Scientist: The target is an archaeal UPF0033 domain-containing protein: MIEERKISRTLDLLGFFCPIPIHETRGAISSLEEGGILEVICDDPETLRDIPLLCKRMGIELLEISENSGEYVFFIRNTSDNRLKGAGEDE

The starting antibody Fv, numbered sequentially along each chain, is: VH: EVQLVQSGGGLVQPGRSLRLSCTASGFNFSSYAISWVRQAPGKGLEWVGFIDNKKKGYTTEYAASVKGRFTISRDDSKSIAYLQMNSLKTEDTAVYYCTRQEEFDYYWGQGTLVTVSS VL: DVVMTQSPLSLPVTPGEPASISCRSSQSVISFIGEDLLDWYLQKPGQSPQLLIYLASDLDSGVPDRFSGSGSGTDFTLKISRVEAEDVGVYYCMQSLSYKHMTFGPGTKVDIK

Structure prediction before any mutation:
Amino acid sequence: MIEERKISRTLDLLGFFCPIPIHETRGAISSLEEGGILEVICDDPETLRDIPLLCKRMGIELLEISENSGEYVFFIRNTSDNRLKGAGEDE
Amino acid sequence: EVQLVQSGGGLVQPGRSLRLSCTASGFNFSSYAISWVRQAPGKGLEWVGFIDNKKKGYTTEYAASVKGRFTISRDDSKSIAYLQMNSLKTEDTAVYYCTRQEEFDYYWGQGTLVTVSS
Amino acid sequence: DVVMTQSPLSLPVTPGEPASISCRSSQSVISFIGEDLLDWYLQKPGQSPQLLIYLASDLDSGVPDRFSGSGSGTDFTLKISRVEAEDVGVYYCMQSLSYKHMTFGPGTKVDIK
Repeated sequence: MIEERKISRTLDLLGFFCPIPIHETRGAISSLEEGGILEVICDDPETLRDIPLLCKRMGIELLEISENSGEYVFFIRNTSDNRLKGAGEDE
Repeated sequence: EVQLVQSGGGLVQPGRSLRLSCTASGFNFSSYAISWVRQAPGKGLEWVGFIDNKKKGYTTEYAASVKGRFTISRDDSKSIAYLQMNSLKTEDTAVYYCTRQEEFDYYWGQGTLVTVSS
Repeated sequence: DVVMTQSPLSLPVTPGEPASISCRSSQSVISFIGEDLLDWYLQKPGQSPQLLIYLASDLDSGVPDRFSGSGSGTDFTLKISRVEAEDVGVYYCMQSLSYKHMTFGPGTKVDIK
């Protein structure tokens, strides 16, 4: 029937602290196909702000943040969000 | 609905102690850090300190103005953060807020007035 | 230690006039990700602080478009294109370069004259 989300890649970043989750996430997004969805699993509370910041900076879509028992799951689509494209990326 | 409900304020004499409570509901408290911010009457906002979650070892940080006198703690089983204020001074008179981060914003408690007067 | 300053500290305005508030930080507030971690809050009389602008220039949900933020690094400006009576209060800039720490400016009191 309907698949709510087709995950292209999952990053398990449990136990890693800033800046590692950001570096790994940036690298994984760079290797995704256009429209691909990355699932990122973190337990560093700094990621609750830093992953959204990264998505805004890269001009990509953050679909969802879910939290369960100190684990945070971010779903990121490698496709530009029009609202984010003007965030100072051009020279 | 995320809520931070504060209690424990009041009038105390200089040199005495007071403990403030910040009771959380509507989210998994144990997953989040808690900050304290205060505002003296007619003055600006001042960060007081911070306590991280269990996975970060419950580490704390304090403003220089309160370091050594105030202690931030939490009881995750009760979803309560505490601000223990010792050796209170008149300049500690303020409304005290607890806060929790929400992406690019913060949830704020309703504030608790502490008055330290001679 | 990041020191935040604001100018002016008091700003009497006539309704319908523009207003401009400056904020400066003693060091850059650009995160390692490249975004300015500089917010503007409004505290209306008798209320808790409310977010107006985050990341230097992004308006919070429900904030009227007469508010705007600009600047980067160490120098920031909040502008109100036409002040309304409901805009009365104290405006604070705040940096949070460290996730664990919030540093506020001294505040700018905007009042109707």

Colleague: All structures and effects on binding here are computed estimates, with no experimental test behind them.

Scientist: The first step is heavy-chain S31Q/D52P. Ser31 hydrogen-bonds to target Glu67, Gly70 and Tyr72, while Asp52 grazes target Pro45. What happens?

Colleague: The pair underperforms the starting design in silico by a wide margin. Gln31 keeps only the Tyr72 bond, and Pro52 makes no steady contact. Glutamine may be too long here, or proline may distort the loop.

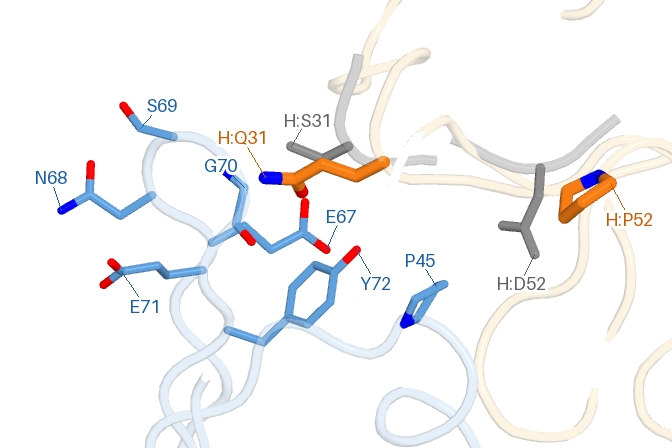
Heavy-chain S31Q/D52P near target Pro45, Glu67, Gly70 and Tyr72, with old side chains gray, new ones orange and target residues blue. In every panel, a dashed line is a polar contact in that particular model; some don't hold up in repeat predictions, and the text doesn't count them.

Scientist: What about light-chain G34L/S98G/Y99I? Gly34's backbone bonds to target Arg57, Ser98 brushes target Arg49, and Tyr99 rests on target Glu46.

Colleague: This underperforms badly, and no reliable pose emerges. Glycine may permit a loop shape that leucine cannot, though any of the three could be responsible.

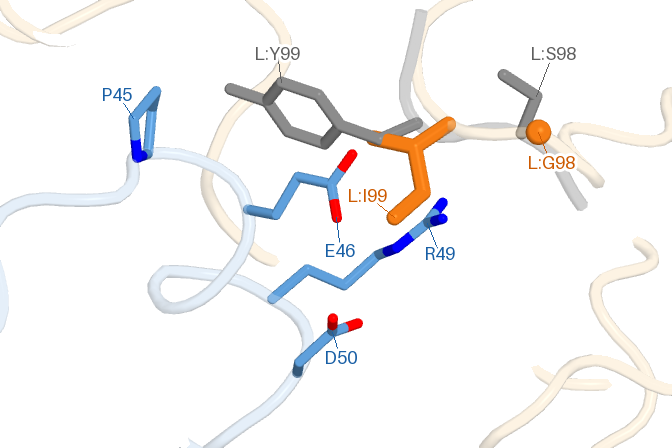
Light-chain S98G/Y99I overlaid on the baseline pose, near target Pro45, Glu46, Arg49 and Asp50.

Scientist: And heavy-chain E102F? Glu102 has no steady target contact.

Colleague: It outperforms in silico and becomes the baseline. Phe102 lies against target Ile65, and heavy-chain Asn53 gains contact with target Pro45. A nonpolar ring probably suits Ile65 better than a carboxylate does, and it removes a negative charge near target Glu67.

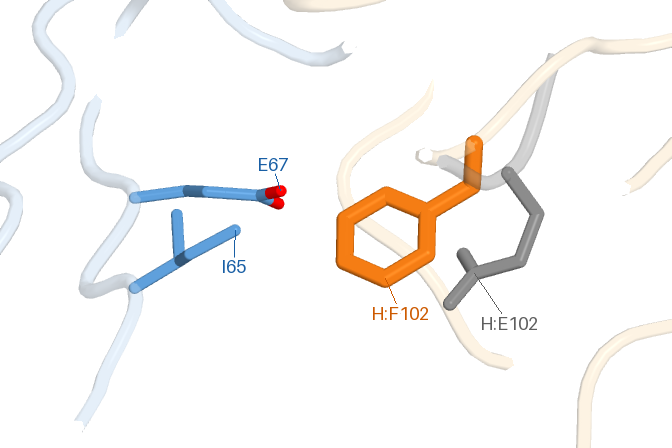
Heavy-chain E102F with target Ile65 and Glu67.

Scientist: Light-chain Asp58 forms a salt bridge with target Lys56. How does D58E fare?

Colleague: It underperforms, so aspartate stays. The bridge survives, but contacts shift elsewhere: heavy-chain Asn28 gains a bond to target Asn68, while heavy-chain Lys56 loses target Phe17 and Asp44. The extra length may nudge the whole binder.

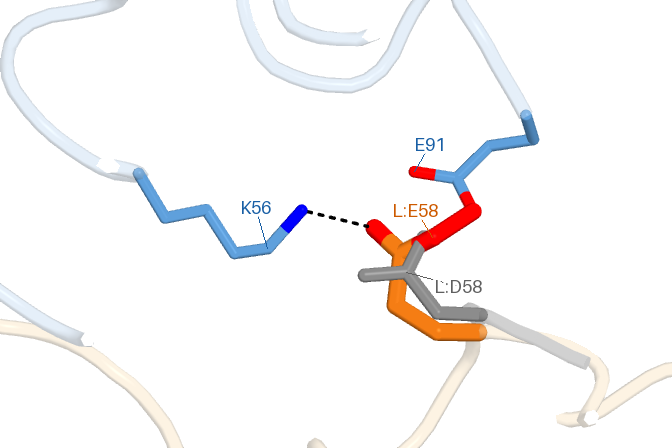
Light-chain D58E with target Lys56 and Glu91.

Scientist: Next is heavy-chain Y32H. The tyrosine touches target Leu48 and hydrogen-bonds to target Glu67.

Colleague: It comes out level in silico and is not kept. His32 holds Glu67 but lets go of Leu48, suggesting that either hydrogen-bonding ring serves.

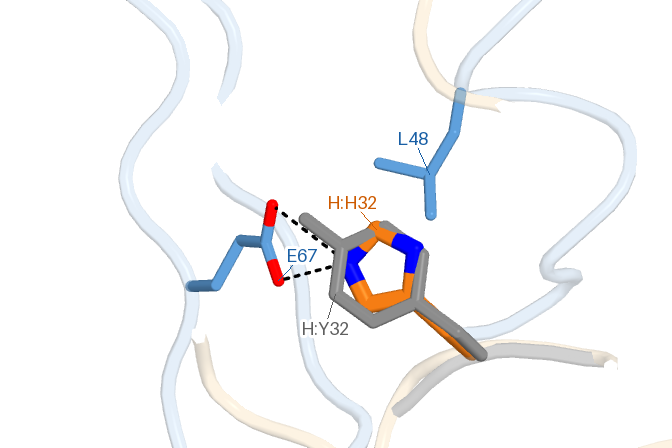
Heavy-chain Y32H with target Leu48 and Glu67.

Scientist: Suppose heavy-chain S31E comes with light-chain G34R. The serine bonds to target Gly70 and Tyr72, and the glycine to target Arg57.

Colleague: That variant underperforms heavily, with no trustworthy pose. Each mutation brings bulk and a like charge, glutamate near target Glu67 and arginine near Arg57, so either might disrupt the fit.

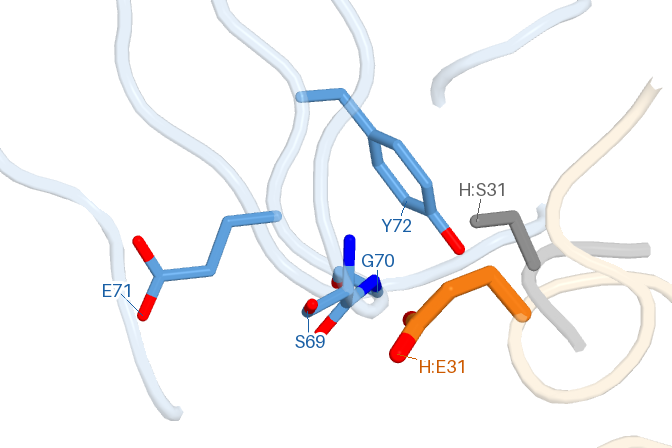
Heavy-chain S31E overlaid on the baseline pose, beside target Ser69, Gly70, Glu71 and Tyr72.

Scientist: Now heavy-chain K56Q joins light-chain S31N/E35Y. Lys56 touches target Phe17 and Pro45 and pairs with target Asp44. Ser31 skims target Leu53, and Glu35 touches Leu53 and pairs with target Arg57.

Colleague: Despite giving up two salt bridges, it outperforms in silico, and all three carry forward. Gln56 bonds to the backbone of target Asp43, while Asn31 remains peripheral. Tyr35 spreads across target Leu53, Lys56 and Arg57 and bonds to Arg57's backbone. Heavy-chain Lys55 also gains a bridge to target Glu71. A ring covering the nonpolar stems of lysine and arginine plausibly helps, but no mutation is isolated.

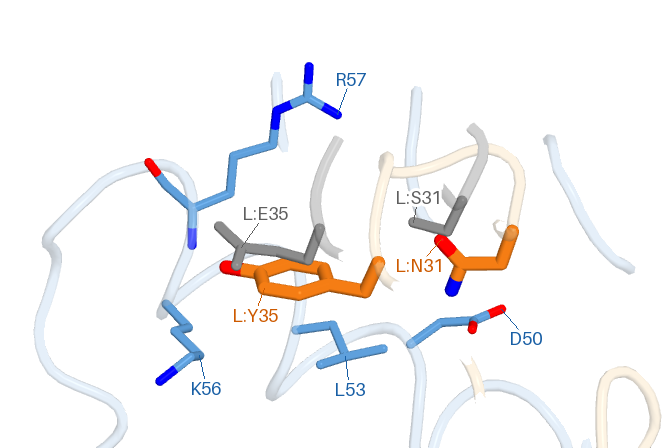
Light-chain S31N/E35Y with target Asp50, Leu53, Lys56 and Arg57.

Scientist: What follows from heavy-chain S31I/Q101D with light-chain Y35T? Ser31 bonds to the target's Ser69, Gly70 and Tyr72, Gln101 grazes target Arg49, and Tyr35 covers that helical patch.

Colleague: It falls far behind the baseline and docks differently. Ile31 lands on target Pro19 and His23, Asp101 has no steady partner, and Thr35 touches only target Lys56. Losing both a hydroxyl and a broad ring may unseat the original pose.

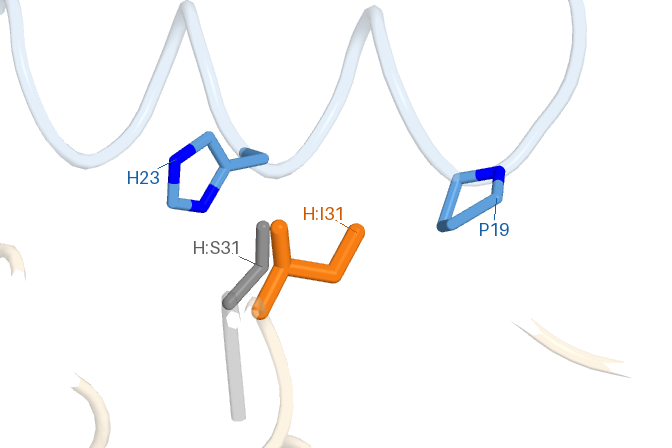
Heavy-chain S31I with target Pro19 and His23, the earlier binder overlaid on the variant's pose.

Scientist: Light-chain Ile33 sits against target Ile22, Asp50, Leu53 and Arg57, with a backbone bond to Arg57. What does I33L do?

Colleague: It underperforms sharply in silico. Leu33 touches only target Leu54. The two side chains are equal in size, so isoleucine's branching close to the backbone probably matters for the fit.

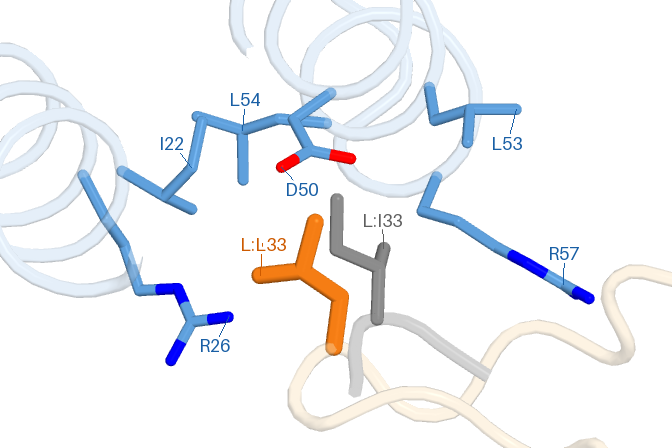
Light-chain I33L among target Ile22, Asp50, Leu53, Leu54 and Arg57.

Scientist: Consider heavy-chain K55R with light-chain N31T/S98N. Lys55 bridges target Asp43 and Glu71. Asn31 lightly touches target Asp50 and Leu53, and Ser98 target Glu46 and Arg49.

Colleague: The predictions call it about even, and the baseline stands. Arg55 keeps both bridges, so either positive side chain seems adequate. Thr31 and Asn98 still only skim the target.

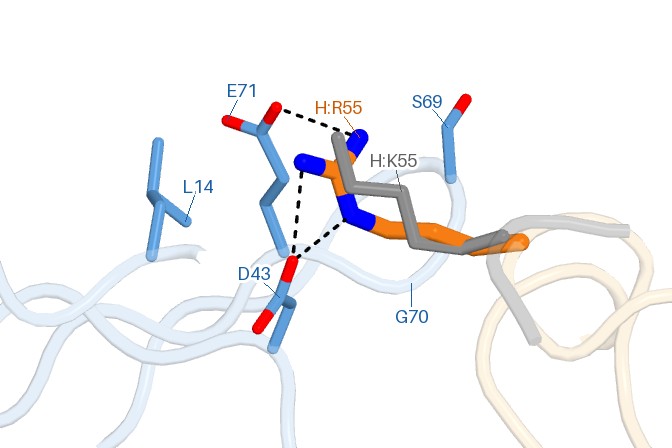
Heavy-chain K55R with target Asp43, Gly70 and Glu71.

Scientist: Heavy-chain Y32H returns, now with light-chain N31H. Tyr32 leans on target Leu48 and Glu67, and Asn31 hardly reaches target Asp50 and Leu53.

Colleague: Together they outperform in silico and form the new baseline. His32 bonds to Glu67, while His31 bonds to Asp50 and presses against it and Leu53. Since Y32H alone was neutral, His31's firmer contact is the likelier cause, although that comparison used an earlier baseline.

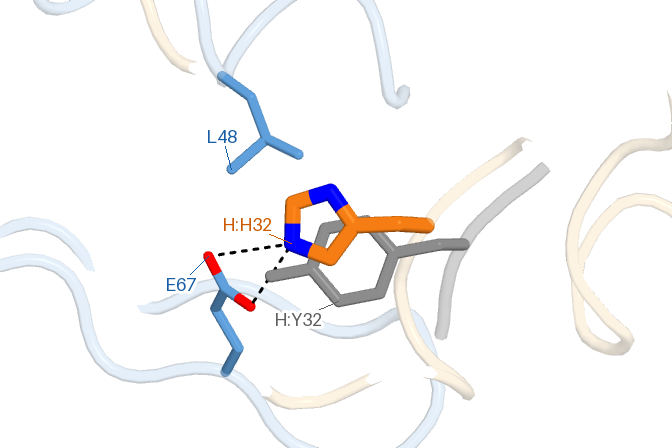
Heavy-chain Y32H beside target Leu48 and Glu67.

Scientist: How about heavy-chain D105I? Asp105 makes no lasting contact with the target.

Colleague: It underperforms and is dropped. Ile105 makes none either, so contacts don't explain the result. The aspartate may support its own loop.

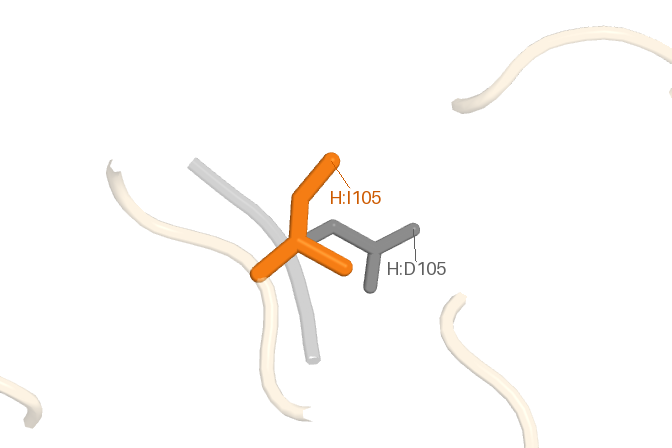
Heavy-chain D105I, with no target residue close enough to draw.

Scientist: Light-chain Ser96 bonds through its backbone to target Arg49. And with S96H?

Colleague: There is no real change in silico, and serine stays. Heavy-chain Phe104 loses touch with Arg49, but the bond persists, as might be expected when it comes from the backbone.

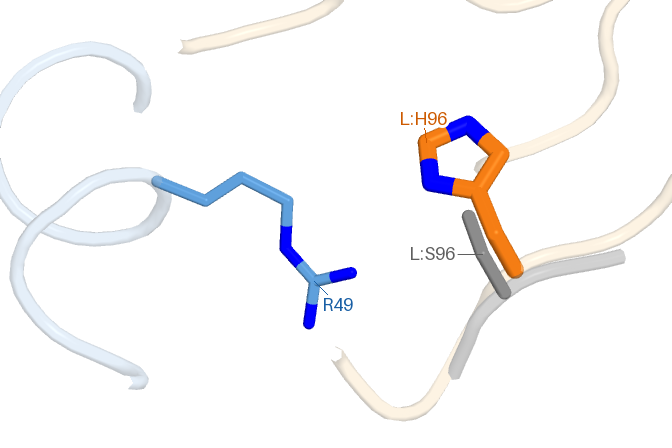
Light-chain S96H with target Arg49.

Scientist: Take light-chain Y35R/D58K. Tyr35 covers target Leu53, Lys56 and Arg57, and Asp58 pairs with that lysine.

Colleague: The result underperforms by a long way, without a dependable pose. Both mutations aim positive charge at a positive patch, so repulsion and the loss of the old contacts are likely causes.

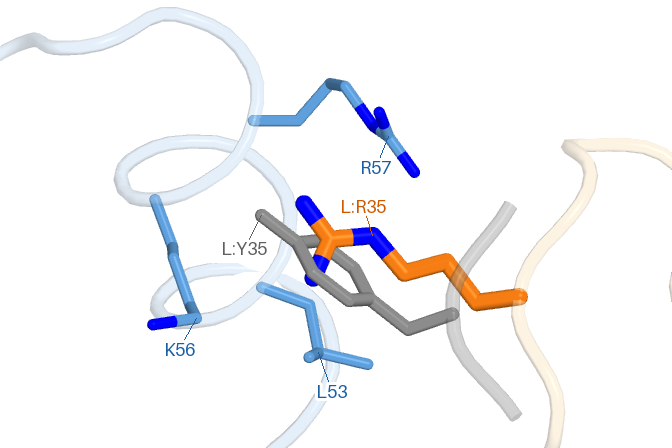
Light-chain Y35R overlaid on the baseline pose, near target Leu53, Lys56 and Arg57.

Scientist: Then heavy-chain N28L/S31D with light-chain Y35T? Asn28 bonds to target Glu67's backbone, Ser31 to target Ser69, Gly70 and Tyr72, and Tyr35 covers the same patch.

Colleague: In silico it underperforms greatly. Leu28 loses its hydrogen bond, Asp31 keeps serine's bonds but puts negative charge beside Glu67, and Thr35 reaches only target Leu53. All three may contribute.

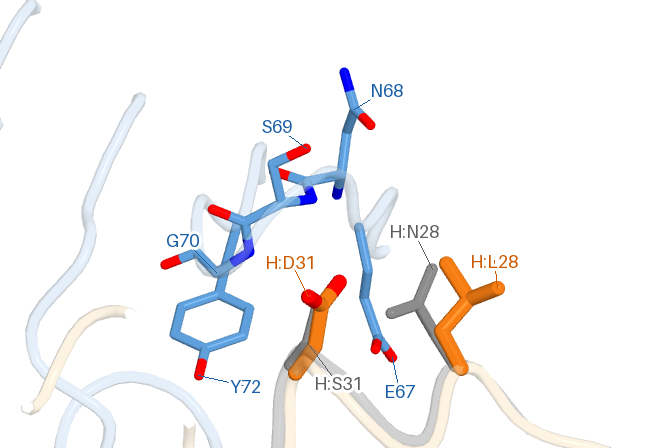
Heavy-chain N28L/S31D with target Glu67, Asn68, Ser69, Gly70 and Tyr72.

Scientist: Which design comes out best overall?

Colleague: The one carrying heavy-chain Y32H/K56Q/E102F and light-chain S31H/E35Y. It far outperforms the start in silico, with a confidently predicted interface: VH: EVQLVQSGGGLVQPGRSLRLSCTASGFNFSSHAISWVRQAPGKGLEWVGFIDNKKQGYTTEYAASVKGRFTISRDDSKSIAYLQMNSLKTEDTAVYYCTRQFEFDYYWGQGTLVTVSS VL: DVVMTQSPLSLPVTPGEPASISCRSSQSVIHFIGYDLLDWYLQKPGQSPQLLIYLASDLDSGVPDRFSGSGSGTDFTLKISRVEAEDVGVYYCMQSLSYKHMTFGPGTKVDIK

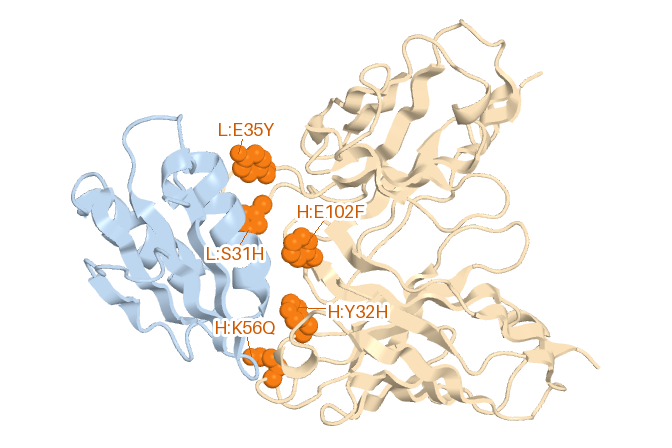
The final complex, with the target pale blue, the binder pale orange and side chains that differ from the start as orange spheres.

Scientist: So what does this target want from a binder?

Colleague: Along the target helix from Arg49 to Arg57, the predictions favor close packing by light-chain Ile33 and Tyr35 and heavy-chain Phe104. Light-chain His31 supplies a hydrogen bond to target Asp50, and the short acid at light-chain Asp58 pairs with target Lys56.

The target's acidic side appears to suit polar partners: a small, neutral heavy-chain Ser31, histidine or tyrosine at heavy-chain 32 for Glu67, and lysine or arginine at heavy-chain 55 for Asp43 and Glu71. Phenylalanine is favored at heavy-chain 102, though its contact with target Ile65 is not evident in the final model.

The predictions argue against light-chain I33L and D58E, and against heavy-chain D105I. They also disfavor placing like charges together or replacing heavy-chain Ser31, light-chain Gly34 or light-chain Tyr35, though that evidence comes only from combined mutations.